The binder covers a mixed surface on its target, a DUF4440 domain-containing protein from Gammaproteobacteria. The site takes in one face of a helix, parts of the neighbouring strands and several loops, with charged and polar side chains scattered among small nonpolar ones. The binder is a helical miniprotein of 89 residues.

Target sequence: MLLETLIALERSLHAEKRKDAGWLDAILHADFHEITRSGTAVSRAETLSALINDPVHQPIAGTDYQLVTVAPSHALLHYRSDNQDGTRSTLRTSYWVMNDASRWQLFFHQGTPAAEC

Starting binder sequence: SRIRELMSPRNRRRLDRLLARLESVPGLTPRQERIRERYTRQILAGAMNAGAGEDAESRDRIFDMYLDRLEDFAEDFEVMVAREKAAAQ

All the structures and binding changes here are computational predictions, and none has been measured. Each candidate adds one mutation to the working design, meaning the best sequence so far, and is compared with it.

The first candidate, R69->L in the binder's fourth helix, is predicted to weaken binding. The arginine forms a salt bridge with target D54 and lies against target V56, hydrogen bonding to its backbone. Leucine can make neither polar interaction, and the variant has no reliable binding pose. Those interactions probably outweigh any repulsion between the arginine and nearby target R18. R69 stays.

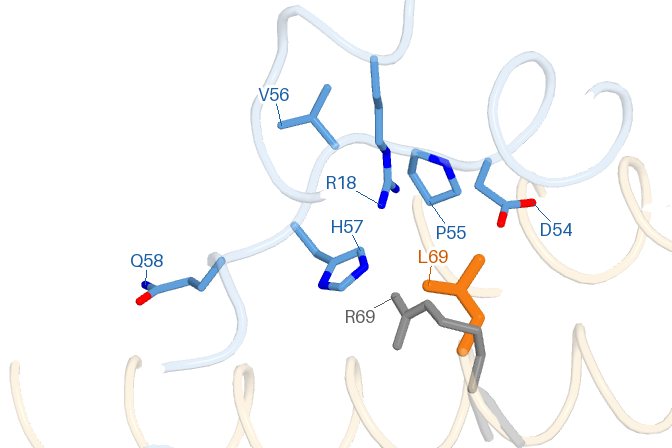
R69->L beside target R18, D54 and V56, with the old side chain in gray, the new one in orange and target residues in blue. In every panel, a dashed line is a polar contact in that particular model; a bond that most other predictions lack is treated as absent in the text.

Further along that helix, D76->S is expected to enhance affinity greatly. The aspartate hydrogen bonds to target N83 and T87, but it also holds a negative charge close to target D85. Neutral serine hydrogen bonds to D85 instead. Turning a repulsion into a favorable contact likely explains the gain, even though binder V79 stops touching D85. S76 joins the working design.

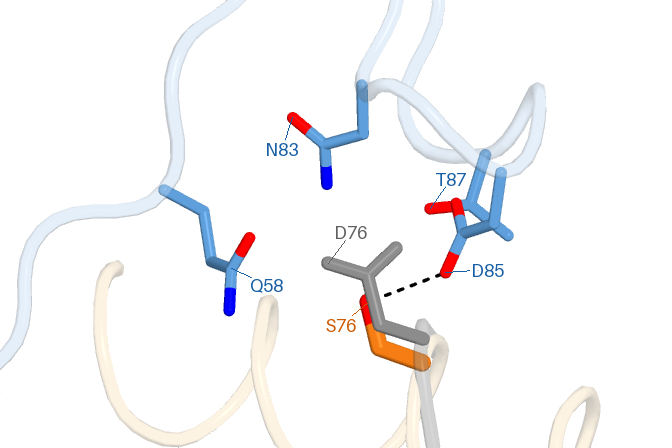
D76->S with target Q58, N83, D85 and T87.

Y39->G, in the third helix, comes out far behind in the prediction. The tyrosine rests on target V56, while glycine makes no lasting contact with the target. Glycine also tends to destabilize helices, which may add to the cost. A hydrogen bond appears between binder D64 and target T36, but Y39 is kept.

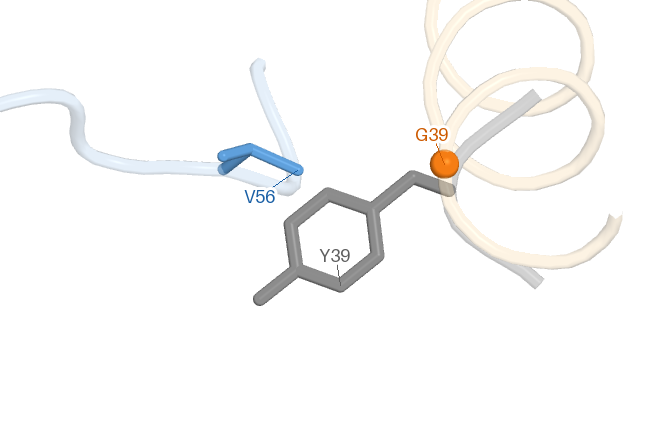
Y39->G next to target V56.

In the fourth helix, M65->Y is expected to reduce affinity. Methionine fits against target V42, T47 and A50, whereas tyrosine reaches only A50, suggesting that a rigid ring follows this surface less well than a flexible chain. Other contacts shift too, with binder D68 trading its hydrogen bond to target S38 for a salt bridge with target R88. The methionine remains.

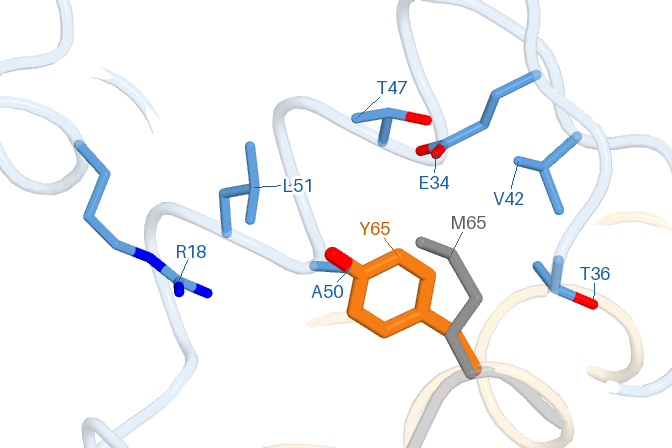
M65->Y among target residues including T36, V42, T47 and A50.

One position earlier, D64->A is predicted to strengthen binding. The aspartate hydrogen bonds to target S38 and T40, and alanine simply sits against T40. A charged group pays a price for shedding water at an interface, and these hydrogen bonds may not repay it. Alanine also suits a helix better. A64 is carried forward alongside S76.

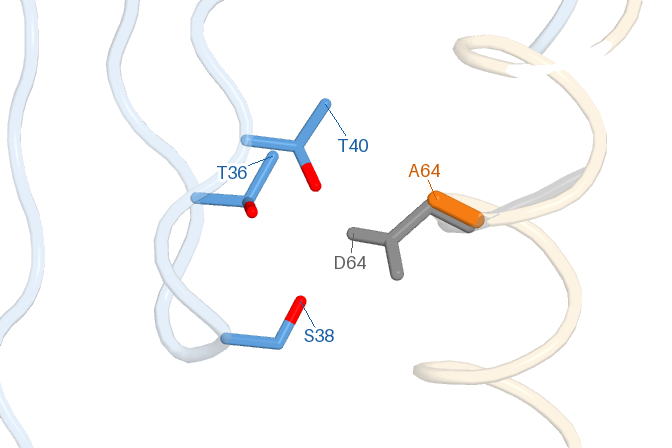
D64->A facing target T36, S38 and T40.

Toward the end of the fourth helix, R83->I is predicted to weaken binding sharply. The arginine donates a hydrogen bond to the backbone of target D85. Isoleucine is shorter and has no side-chain donor, and the variant cannot be placed on the target with confidence. R83, which may tether this end of the helix, is retained.

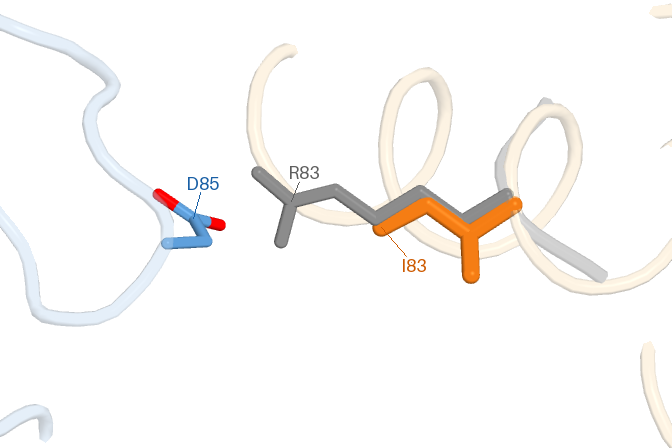
R83->I near target D85, with the variant overlaid on the earlier design's pose.

The candidate with E71->Q, in the same helix, comes out well behind in the prediction. The glutamate lies along target R88 and forms a salt bridge with it. Glutamine holds no steady contact, and binder E75 also loses its links to target T87 and R88. Since glutamine is nearly the same shape, the missing charge is the likely cause. E71 stays.

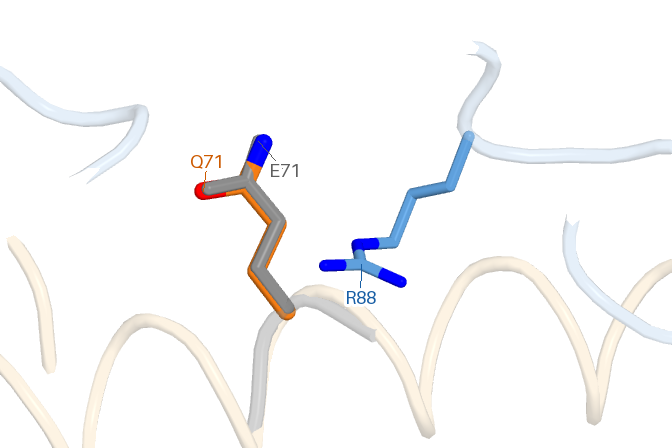
E71->Q beside target R88.

Y66->W, also in the fourth helix, is expected to reduce affinity substantially. The tyrosine nestles against target A50 and D54 and hydrogen bonds to the target backbone at A50, N53 and D54. No dependable pose emerges with tryptophan, which lacks the hydroxyl and may be too bulky for the space. The working design keeps Y66.

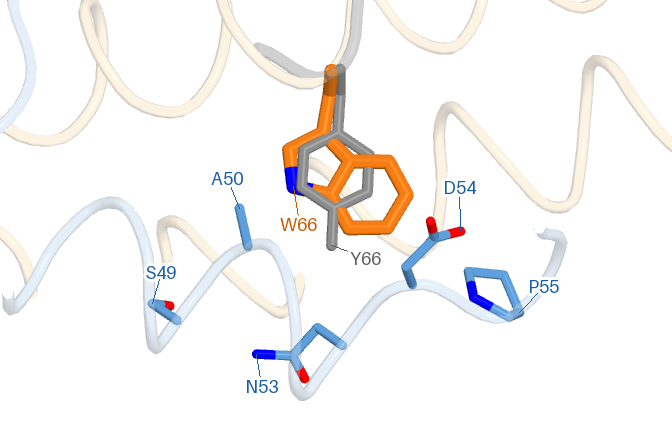
Y66->W with target S49, A50, N53, D54 and P55.

Back at binder position 71, E71->S is predicted to weaken binding by a wide margin. Serine hydrogen bonds to target R88, and binder I43 gains contact with target V56, but the salt bridge is gone. Together with the glutamine result, this suggests that a neutral polar group cannot stand in for the negative charge. The glutamate is kept again.

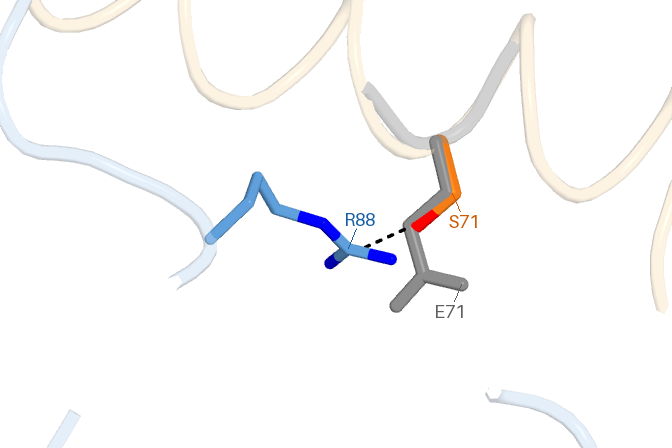
E71->S and target R88.

With I62->S, early in the fourth helix, the candidate comes out far behind in the prediction. Isoleucine presses against target E46, while the serine variant finds no convincing pose. Even a charged residue like glutamate has a nonpolar stretch, which small, polar serine is probably ill suited to cover. I62 remains.

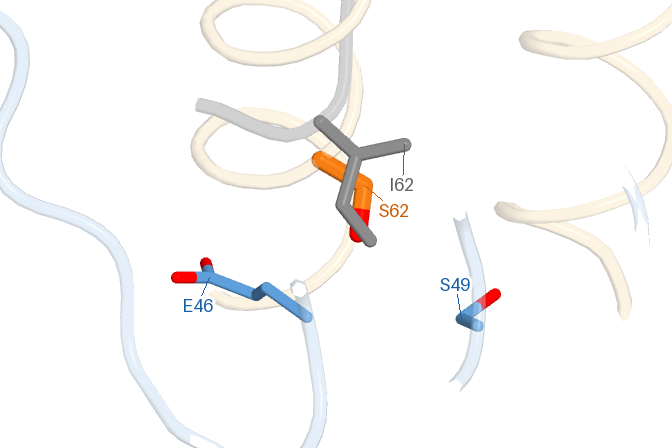
I62->S near target E46 and S49.

Next door, R61->A is expected to reduce affinity greatly. The arginine stretches across target T40 and E46 and pairs its charge with E46. Alanine offers neither the reach nor the charge, and the variant's placement becomes uncertain. Either loss could be responsible, and the arginine stays.

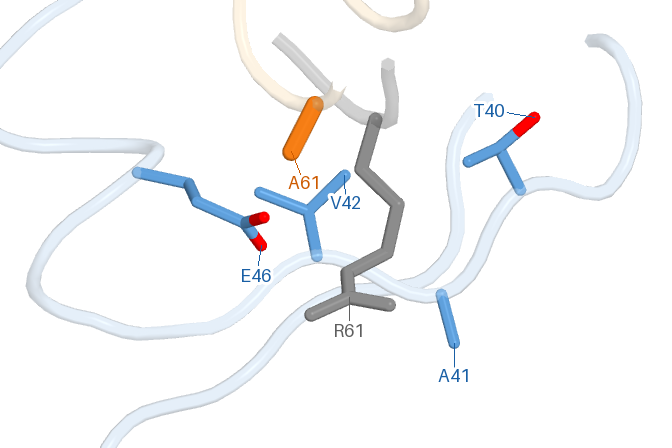
R61->A with target T40, A41, V42 and E46.

In the loop before the fourth helix, E54->F comes out ahead in the prediction. The glutamate has no stable contact with the target, but phenylalanine lies across target A45, E46 and S49. Covering this patch of helix seems to outweigh the losses elsewhere: binder M65 leaves target T47, and binder R69 gives up its hydrogen bond to target V56. F54 enters the working design.

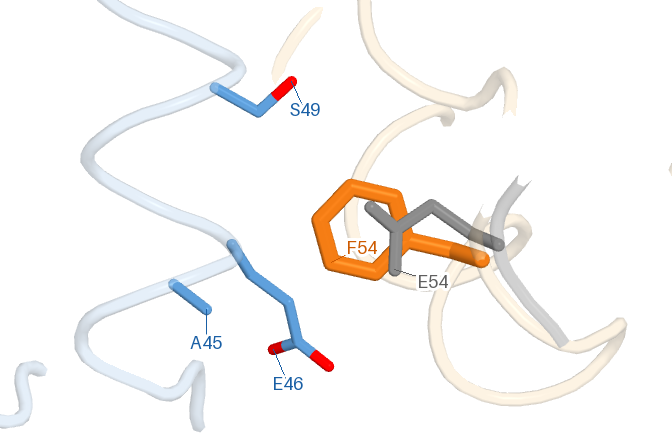
E54->F beside target A45, E46 and S49.

Y66->F leaves predicted binding about the same. Phenylalanine gives up the tyrosine's hydrogen bonds to the target backbone, yet its ring still sits against target A50 and D54, and now N53. The hydroxyl therefore looks dispensable, which points to size or shape as tryptophan's problem. With no clear gain, Y66 stays.

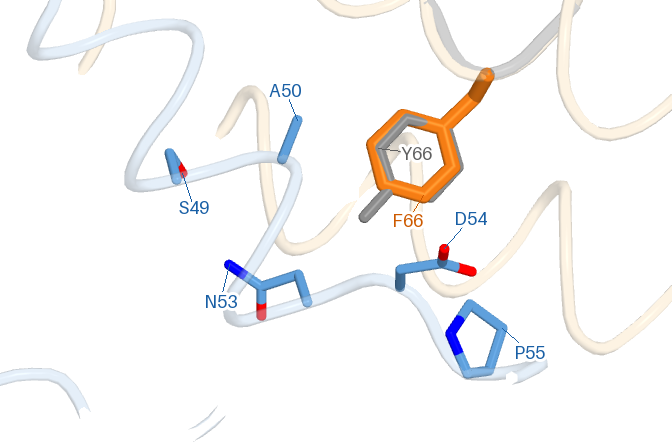
Y66->F with target S49, A50, N53, D54 and P55.

In the third helix, I43->L is expected to make little difference to affinity. Isoleucine only grazes target P55 and V56, and leucine settles more fully against V56. The closer contact brings no evident benefit, perhaps because similar nonpolar side chains serve equally well at the rim of the interface. I43 is retained.

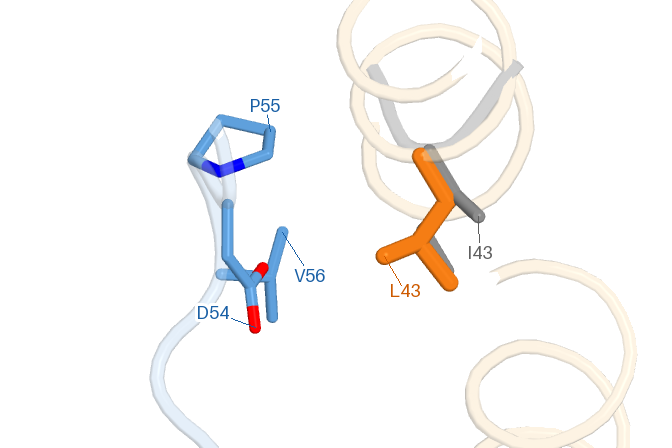
I43->L near target D54, P55 and V56.

D72->K, in the fourth helix, is predicted to weaken binding severely. The aspartate contacts target R88 and forms a salt bridge with it, and the lysine variant has no trustworthy pose. Reversing the charge presumably turns that attraction into repulsion. The working design keeps D72.

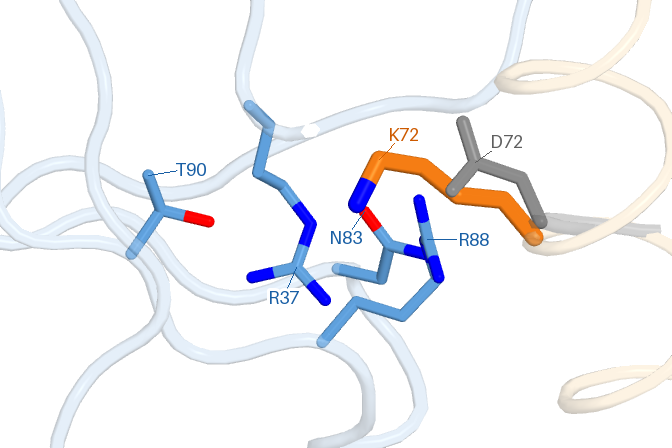
D72->K overlaid on the earlier design's pose, with target R37, N83, R88 and T90.

Near the start of that helix, S58->T comes out far behind in the prediction. Serine both touches and hydrogen bonds to target E46. Threonine still touches it but loses the hydrogen bond, and binder F54 loses contact with E46 as well. The extra methyl group may turn the hydroxyl away and crowd this corner. S58 stays.

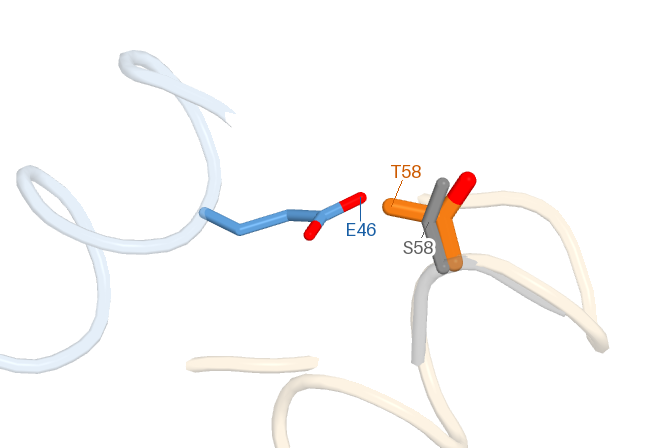
S58->T next to target E46.

Q42->L, in the third helix, is expected to reduce affinity markedly. Glutamine leans on target P55, while the leucine variant does not settle into a credible pose. Leucine might seem a reasonable partner for proline, and the contacts do not explain so large a drop. Q42 is kept.

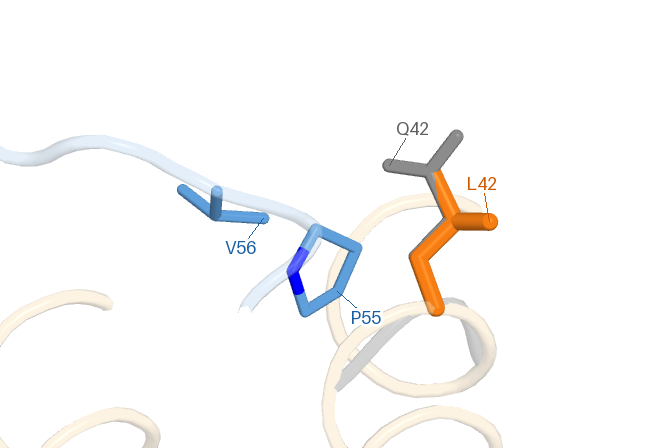
Q42->L near target P55 and V56, shown on the earlier design's pose.

In the same helix, A50->L is predicted to weaken binding greatly. The binder's alanine sits against target N53, and its backbone hydrogen bonds to target S49. With leucine, the binding pose is uncertain. The chains probably approach too closely here to admit a larger side chain, and the alanine remains.

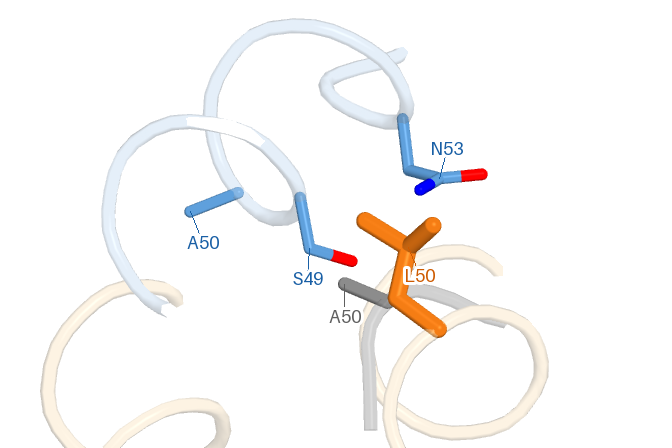
A50->L placed on the earlier design's pose, with target S49, A50 and N53.

Back in the loop, F54->L comes out well behind in the prediction. Phenylalanine covers target A45, E46 and S49, whereas leucine keeps no steady contact, although binder R69 regains its hydrogen bond to the backbone of target V56. Neither glutamate nor leucine engages this patch, so the broad, flat ring seems to matter more than nonpolar character alone. F54 stays.

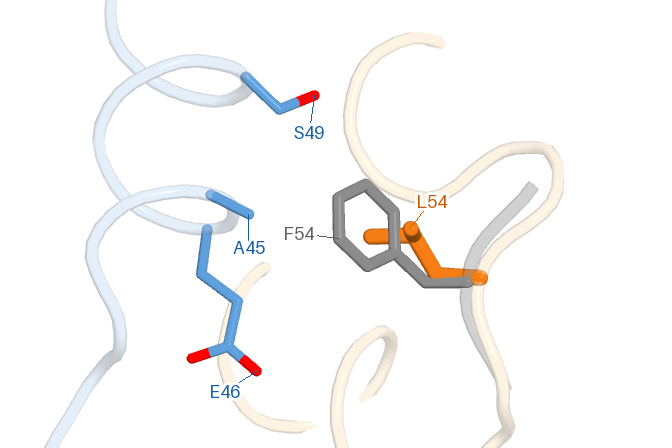
F54->L with target A45, E46 and S49.

The best design overall carries D76->S, D64->A and E54->F. It comes out far ahead of the starting binder in the prediction, and its interface is modelled with confidence.

Final binder sequence: SRIRELMSPRNRRRLDRLLARLESVPGLTPRQERIRERYTRQILAGAMNAGAGFDAESRDRIFAMYLDRLEDFAESFEVMVAREKAAAQ

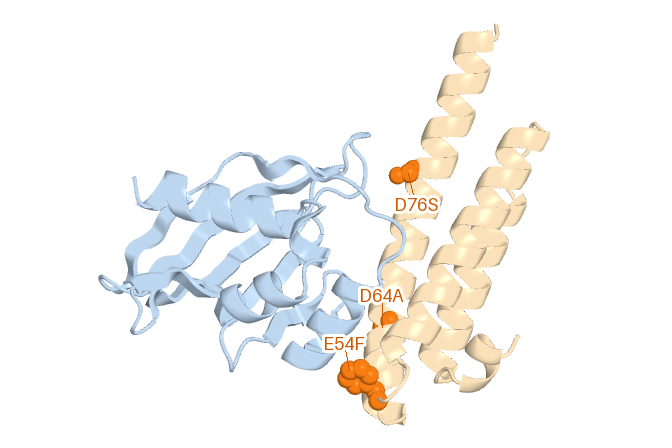
The final complex, with the target in pale blue, the binder in pale orange and side chains that differ from the start as orange spheres.

Against this target, the predictions favor a long helix whose charges complement the surface beneath it. Binder E71 and D72 should stay acidic, joining E75 around target R88, while binder R61 and R69 meet target E46 and D54. Near target D85, the preference is for neutral serine at binder position 76 and a long hydrogen bond donor, arginine, at 83.

Elsewhere the predictions favor a close fit. On the binder, that means alanine at 64 against target T40, flexible methionine at 65, tyrosine or phenylalanine at 66, and phenylalanine at 54 over the target's helix. Binder S58 and I62 complete the cluster around target E46, binder A50 stays small, and binder Y39 and Q42 cover target V56 and P55. Position 43 accepts isoleucine or leucine. The changes to avoid are those that put like charges together, remove salt bridges, trim the packing side chains at 39, 54 and 62, or add bulk at 50, 58, 65 and 66.